# Nanobody interface review: a KTSC domain-containing protein from Methylomonas

A phenylalanine near the end of the target sequence marks this site on a KTSC domain-containing protein from Methylomonas. It sits between a leucine and a proline in a hydrophobic stretch of loop, with a second loop and polar helical residues nearby. The structures and binding changes described here are all computational predictions, unconfirmed by measurement.

Target sequence: MQMQAVKSSTIEVVGYDKDSRKMRVAFKDRPVQEFCHVPEQLFSDFLKARSKNRFYKRHLQNLFPC

Starting nanobody: QVQLVESGGGLVQAGGSLRLSCAASGRTSSIKIYGWFRQAPGKEREFVAVVTTIGGYADYAHSVKGRFTISRDNAKNTVYLQMNSLKPEDTAVYYCAVMTKISTSSSERYWGQGTQVTVSS

Numbering is sequential along each chain and follows no antibody scheme. Every mutation is in the binder and is made on the best design so far.

## CDR2 and CDR3 across the site

The first design combines V50T and I54S in CDR2 with S107G in CDR3. V50 grazes target H37 and P39, I54 rests against the target's helical R58 and H59, and S107 lies against target N62, hydrogen bonding to its backbone. Predicted engagement of the target wanes sharply. T50 only brushes H37, S54 trades packing for a hydrogen bond to R58, and G107 has no stable contact, while binder T104 loses its backbone bond to N62. Lost packing and a more flexible CDR3 are both plausible causes.

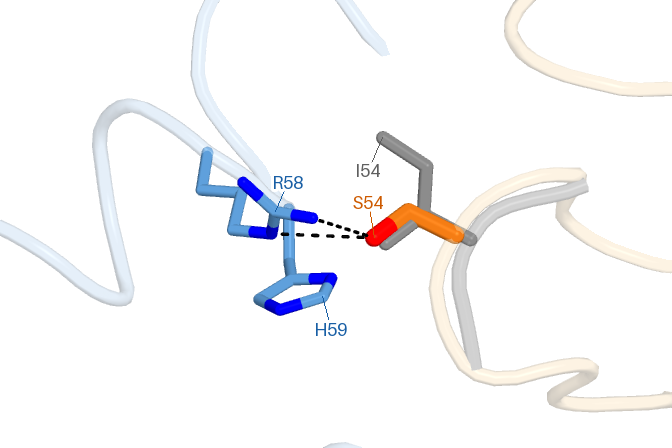
I54S beside target R58 and H59, with the old side chain in gray, the new one in orange and target residues in blue. Here and below, any dashes link polar atoms that lie close in one sampled model; the description keeps to bonds found in a majority of the models.

I54Q, A58I and D59Y all fall in CDR2. I54 covers target R58 and H59, A58 skims target P39, and D59 lies against P39 while forming a salt bridge with target R21. Predicted binding is, tentatively, much reduced. The variant cannot be placed reliably on the target, so its contacts are unknown. Removal of the salt bridge is one suspect.

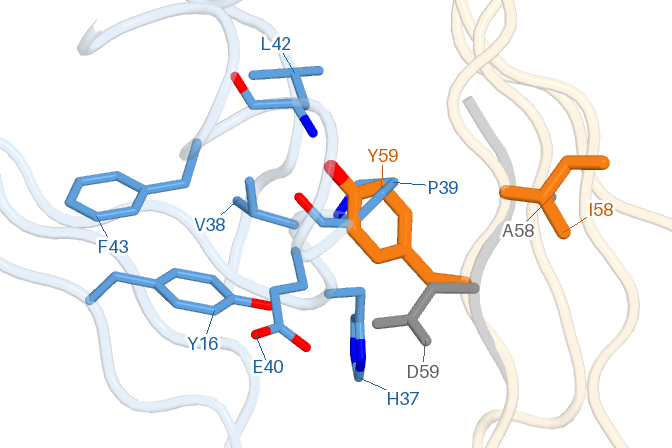
D59Y and A58I laid onto the earlier design's pose, near target H37, P39, E40 and L42.

S107A alone removes the hydroxyl from a serine that bonds to the backbone of target N62. Against the best design so far, predicted binding is about a tie, and the mutation is not kept. A107 still sits against N62, which suggests that the hydrogen bond adds little.

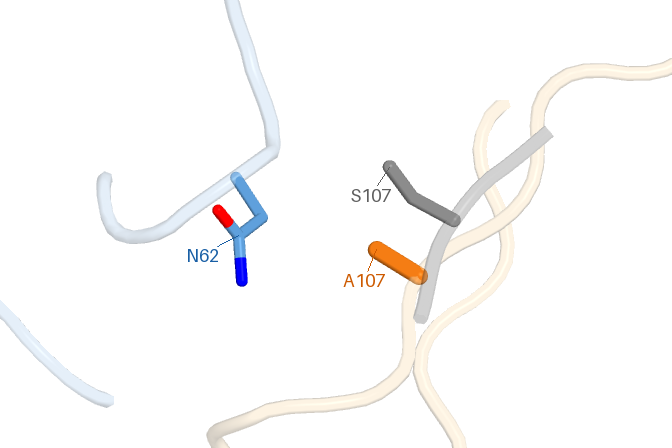
S107A beside target N62.

The next design carries I33L, Y57W and D59Y. In CDR1, I33 contacts target L63 and F64. In CDR2, Y57 spans target P39, Q41, L42 and D45, hydrogen bonding to D45, and D59 pairs with target R21. Per the model, the combination probably impairs recognition severely. No dependable pose emerges. Tryptophan lacks the tyrosine hydroxyl and tyrosine lacks the aspartate charge, so both polar attachments may be disrupted.

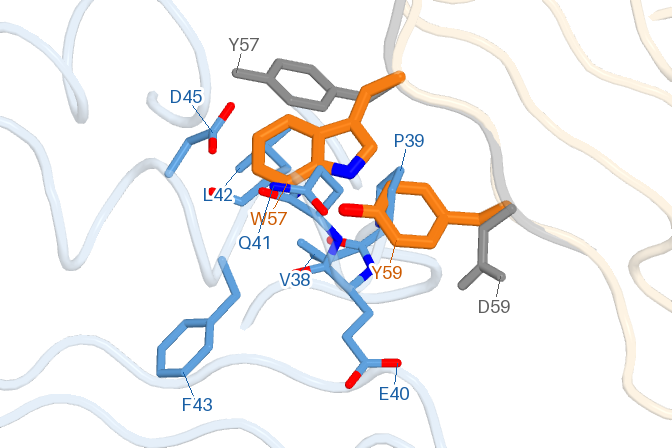
Y57W and D59Y laid onto the earlier design's pose, near target P39, Q41, L42 and D45.

## Around target P39 and the N62 to P65 loop

V50I enlarges a CDR2 side chain that only just reaches target H37 and P39. The computation indicates that it likely favors complex formation, and this becomes the best design so far. I50 packs against both residues and also against target F64. The extra carbon probably fills space between the two target loops without burying a polar group.

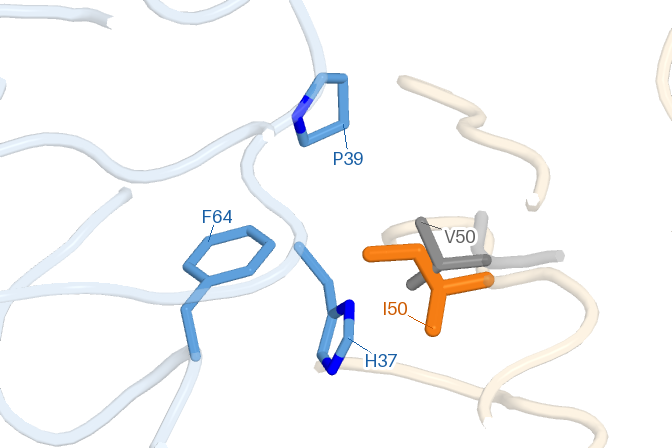
V50I among target H37, P39 and F64.

I50R, Y57H and R109I come together. I50 bridges those loops, Y57 covers the target from P39 to D45, and R109 in CDR3 grazes target P65. Modelled engagement falls steeply, and the pose is too uncertain to yield contacts. A charge in the largely nonpolar space at position 50 could be responsible, as could the smaller ring at 57.

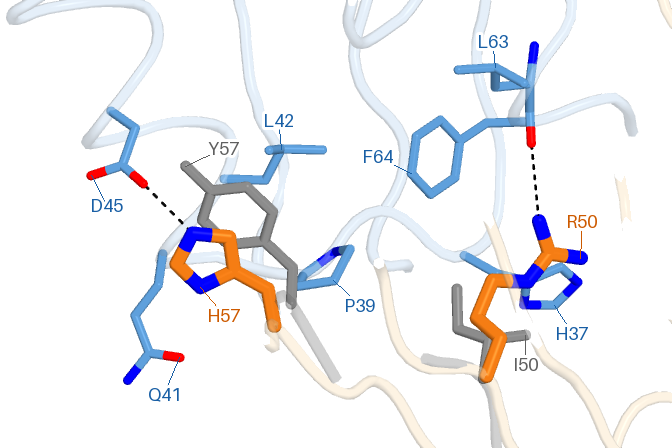
Y57H and I50R with target H37, P39, D45 and F64.

M99I puts a branched side chain in CDR3 where methionine lies against target L63 and P65. Predicted binding is, tentatively, unchanged, and methionine stays. I99 retains P65 but releases L63, and binder I50 loses its packing with target H37. These particular contacts appear dispensable.

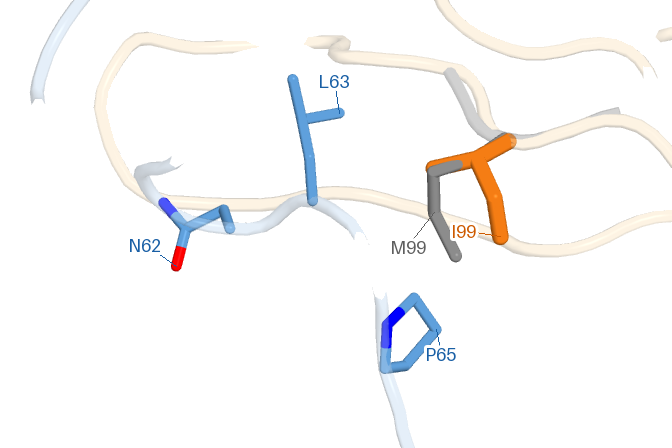
M99I beside target N62, L63 and P65.

Another design joins A58T, S106Y and S107R. A58 lightly touches target P39, S106 in CDR3 lightly touches target N62, and S107 bonds to the N62 backbone. In predicted binding, the advantage goes to the best design so far. T58 and Y106 remain marginal, while R107 packs against N62 and target P65 without the hydrogen bond. Since alanine tolerates losing that bond, added bulk or charge in CDR3, or the threonine at 58, is a likelier cause.

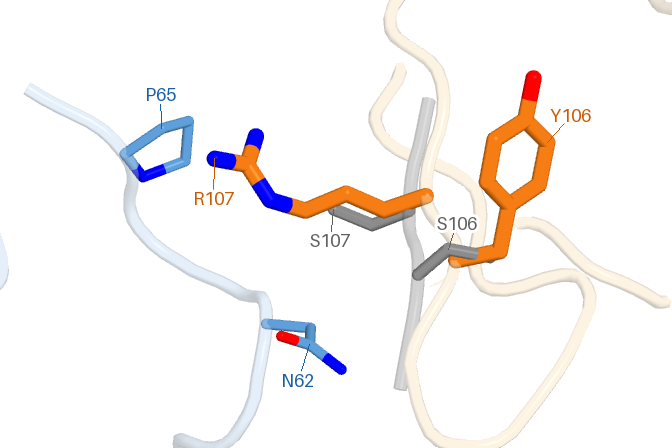
S107R and S106Y beside target N62 and P65.

S105Q lengthens a CDR3 residue that brushes target N62. Per the model, it probably leaves recognition intact, and it is not carried forward. Glutamine makes the same faint contact, so its extra reach apparently finds no partner.

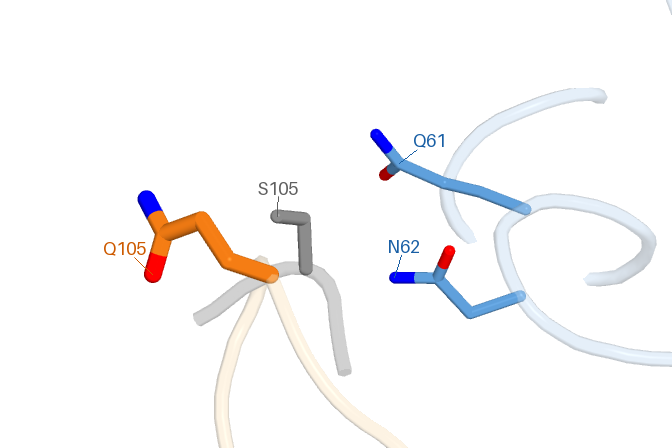
S105Q near target Q61 and N62.

I33M places a flexible chain where isoleucine meets target L63 and F64. It is expected to leave complex formation about the same, so isoleucine remains. M33 keeps both partners. Elsewhere, binder D59 takes over from I50 in packing against target H37, and binder T104 gains a backbone bond to target Q61. These shifts seem to balance out.

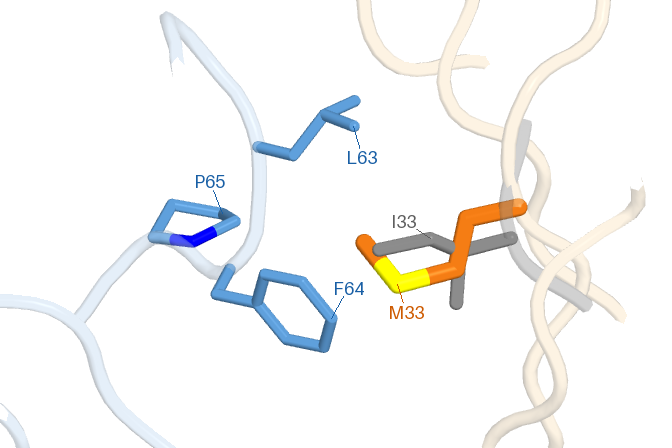
I33M beside target L63, F64 and P65.

## CDR2, CDR1 and the target surface from R21 to F64

Y57S removes the ring that lies across target P39, Q41 and L42 and presents a hydroxyl to target D45. Predicted engagement weakens greatly. S57 reaches only P39. Binder T52 also loses target F64, and binder I54 loses target R58, although binder K101 gains packing with target L63. This single mutation suggests that the tyrosine both grips the helix and holds the rest of CDR2 in place.

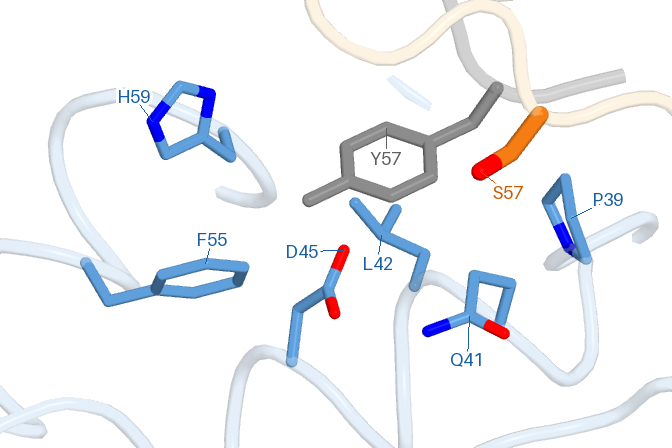
Y57S facing target P39, Q41, L42 and D45.

D59F accompanies the CDR3 mutations T104S and R109N. D59 makes the salt bridge to target R21, while T104 and R109 only skim target N62 and P65, respectively. Computed binding is, tentatively, far lower, with no trustworthy pose. Every design with an aromatic residue at 59 ends this way, which points to a need for the charge pair, though none isolates it.

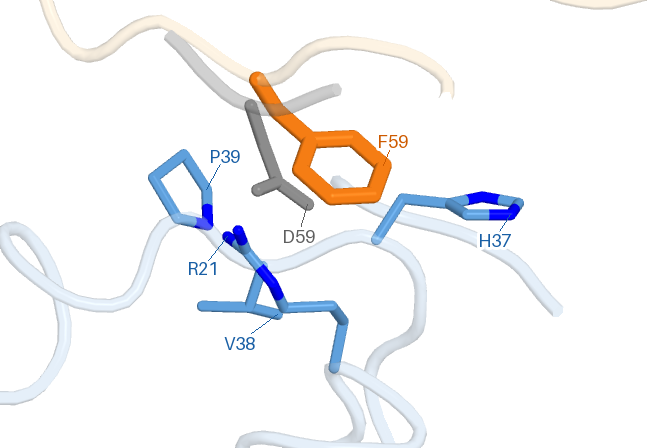
D59F near target R21, H37 and P39.

I33V shortens the residue against target L63 and F64, while A58I enlarges one that grazes target P39. Against the best design so far, the predicted advantage goes to the variant, and both mutations are carried forward with V50I. V33 now touches its partners only lightly, I58 still just grazes P39, and binder I50 loses its packing with target H37. The contacts do not explain the gain, and neither mutation can be credited alone.

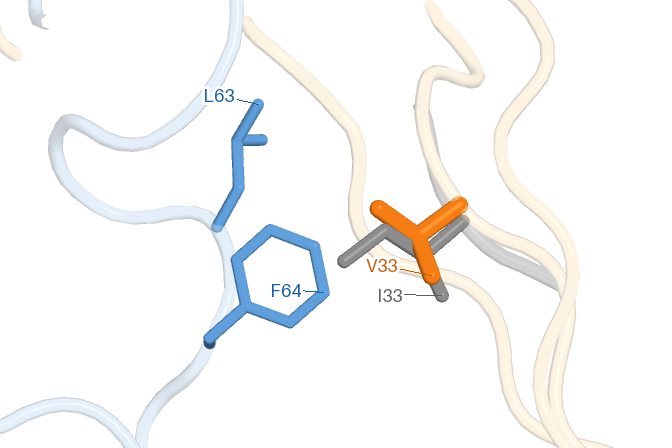
I33V beside target L63 and F64.

## CDR3 along target K57 to P65, with its CDR2 partners

T52S in CDR2 and R109Y in CDR3 alter residues in faint contact with target F64 and P65, respectively. In the prediction, the pair likely disfavors complex formation strongly. S52 has no lasting contact, while Y109 settles against P65. Losing the threonine methyl or the arginine charge may outweigh that packing, but the contact changes are small for so large an effect.

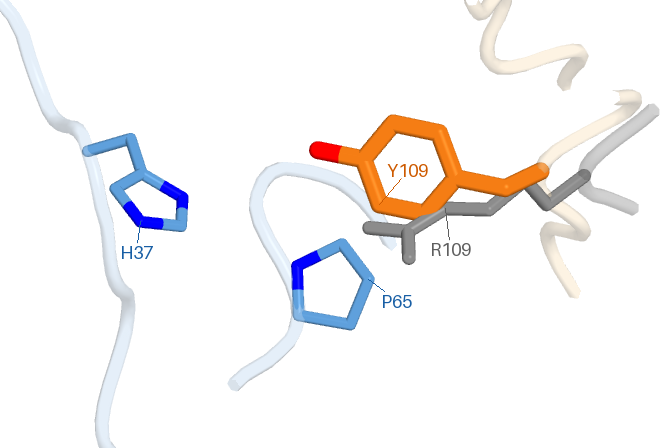
R109Y near target H37 and P65.

I58A, S105F and R109M follow. I58 and R109 brush target P39 and P65, respectively, and S105 now makes a backbone hydrogen bond to target N62. Modelled engagement drops sharply. F105 loses that bond and skims target Q61 and N62, while A58 and M109 stay peripheral. Binder I50 regains target H37, and binder T104 bonds to N62 through its backbone. The contacts offer no clear cause, though the result fits a role for I58 or R109 in shaping the binder.

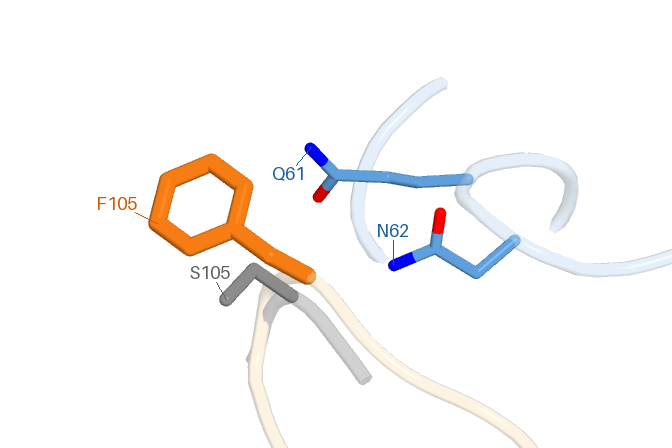
S105F beside target Q61 and N62.

T104H, S105W and S107D all lie in CDR3. T104 grazes target Q61, and both serines hydrogen bond with target N62. Predicted binding is, tentatively, reduced. H104 and W105 make no stable contact, while D107 packs against N62 and hydrogen bonds to it. The larger rings may keep this segment from lying close to the target loop.

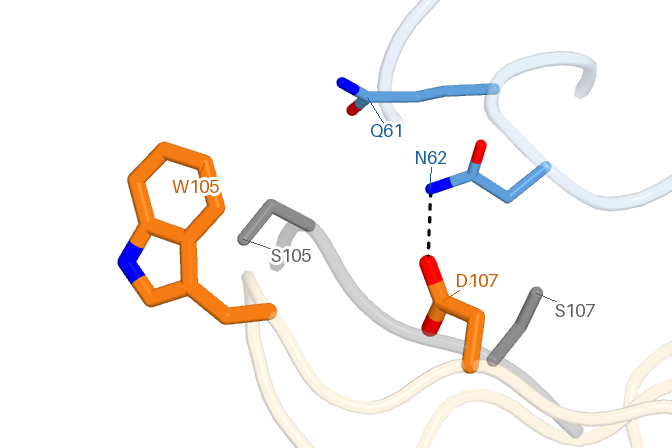
S107D and S105W near target Q61 and N62.

I50V, M99D and S107A are tried together. At this stage I50 rests on target F64, M99 on target L63 and P65, and S107 bonds to the backbone of target N62. The advantage in predicted binding goes to the variant, which becomes the best design so far. D99 keeps methionine's partners and adds a hydrogen bond to the F64 backbone, A107 packs against N62 and P65, and V50 meets target P39.

Elsewhere, binder V33 and R109 close onto target F64 and P65, respectively, and binder D59 bonds to the backbone of target E40. In the binder framework, H62 loses its bonds to target D19 and R21. Aspartate is well suited to accepting a backbone hydrogen bond, so D99 is a plausible contributor, but the gain belongs to the set.

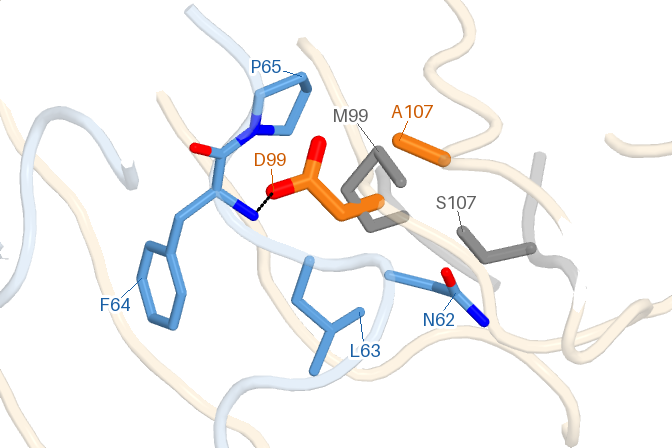
M99D and S107A along target N62, L63, F64 and P65.

Y57D is combined with K101R and S105A in CDR3. Y57 covers the target from P39 to D45, K101 bonds to the backbone of target K57, and S105 brushes target N62. Per the model, the set probably impairs recognition greatly. D57 keeps target P39 and Q41 but brings a negative charge close to D45. R101 keeps its bond and adds contact with target R58, and A105 stays marginal. Binder T52 and I54 lose target F64 and R58, as with Y57S, and binder D59 loses its bond to target E40. Loss of the ring, compounded by repulsion, is the likely cause.

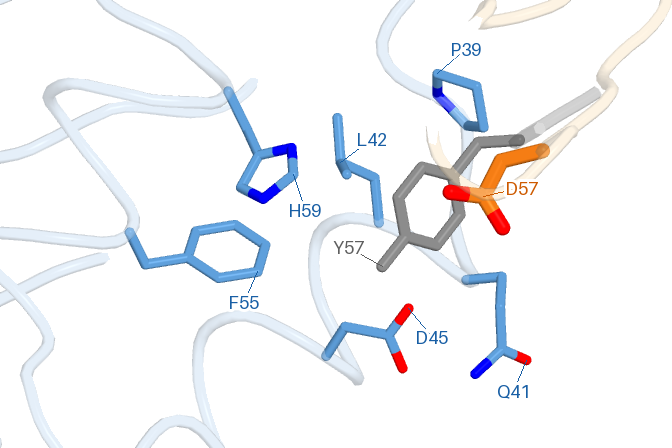
Y57D facing target P39, Q41, L42 and D45.

## The whole interface

The best design overall carries I33V, A58I, M99D and S107A, with position 50 back at valine. It is predicted to bind far better than the starting nanobody, and its interface is modelled with confidence.

Final sequence: QVQLVESGGGLVQAGGSLRLSCAASGRTSSIKVYGWFRQAPGKEREFVAVVTTIGGYIDYAHSVKGRFTISRDNAKNTVYLQMNSLKPEDTAVYYCAVDTKISTSSAERYWGQGTQVTVSS

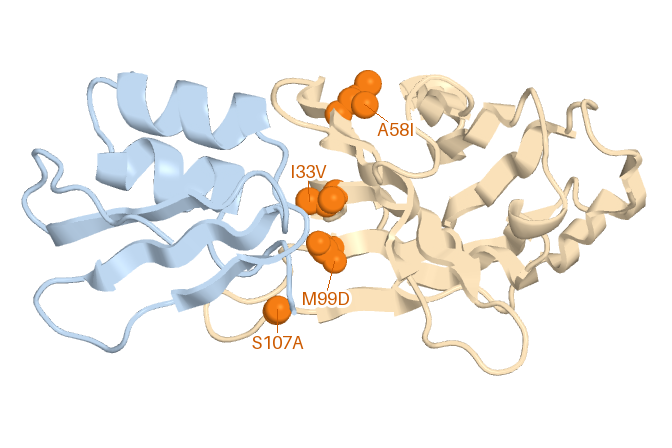
The final complex, with the target in pale blue, the binder in pale orange and side chains that differ from the start as orange spheres.

The predictions favor a tyrosine at binder position 57, lying across target P39, Q41 and L42 and bonding to D45. They also favor aspartate at binder 59, opposite target R21, although that evidence comes from combined mutations. Moderate aliphatic side chains suit binder positions 33 and 50 near target F64, and the best design has isoleucine at 54 and 58. Isoleucine at 50 helps on its own, while valine serves in the final combination.

In CDR3, the favored arrangement follows the target loop from N62 to P65, with backbone hydrogen bonds, aspartate at binder 99 and a small residue at 107. The predictions argue most directly against shrinking binder Y57. With less certainty, because the mutations come in groups, they also argue against aromatics at 59, polar or charged residues at 50 and 54, large rings at 104 to 106, and replacing T52 or R109.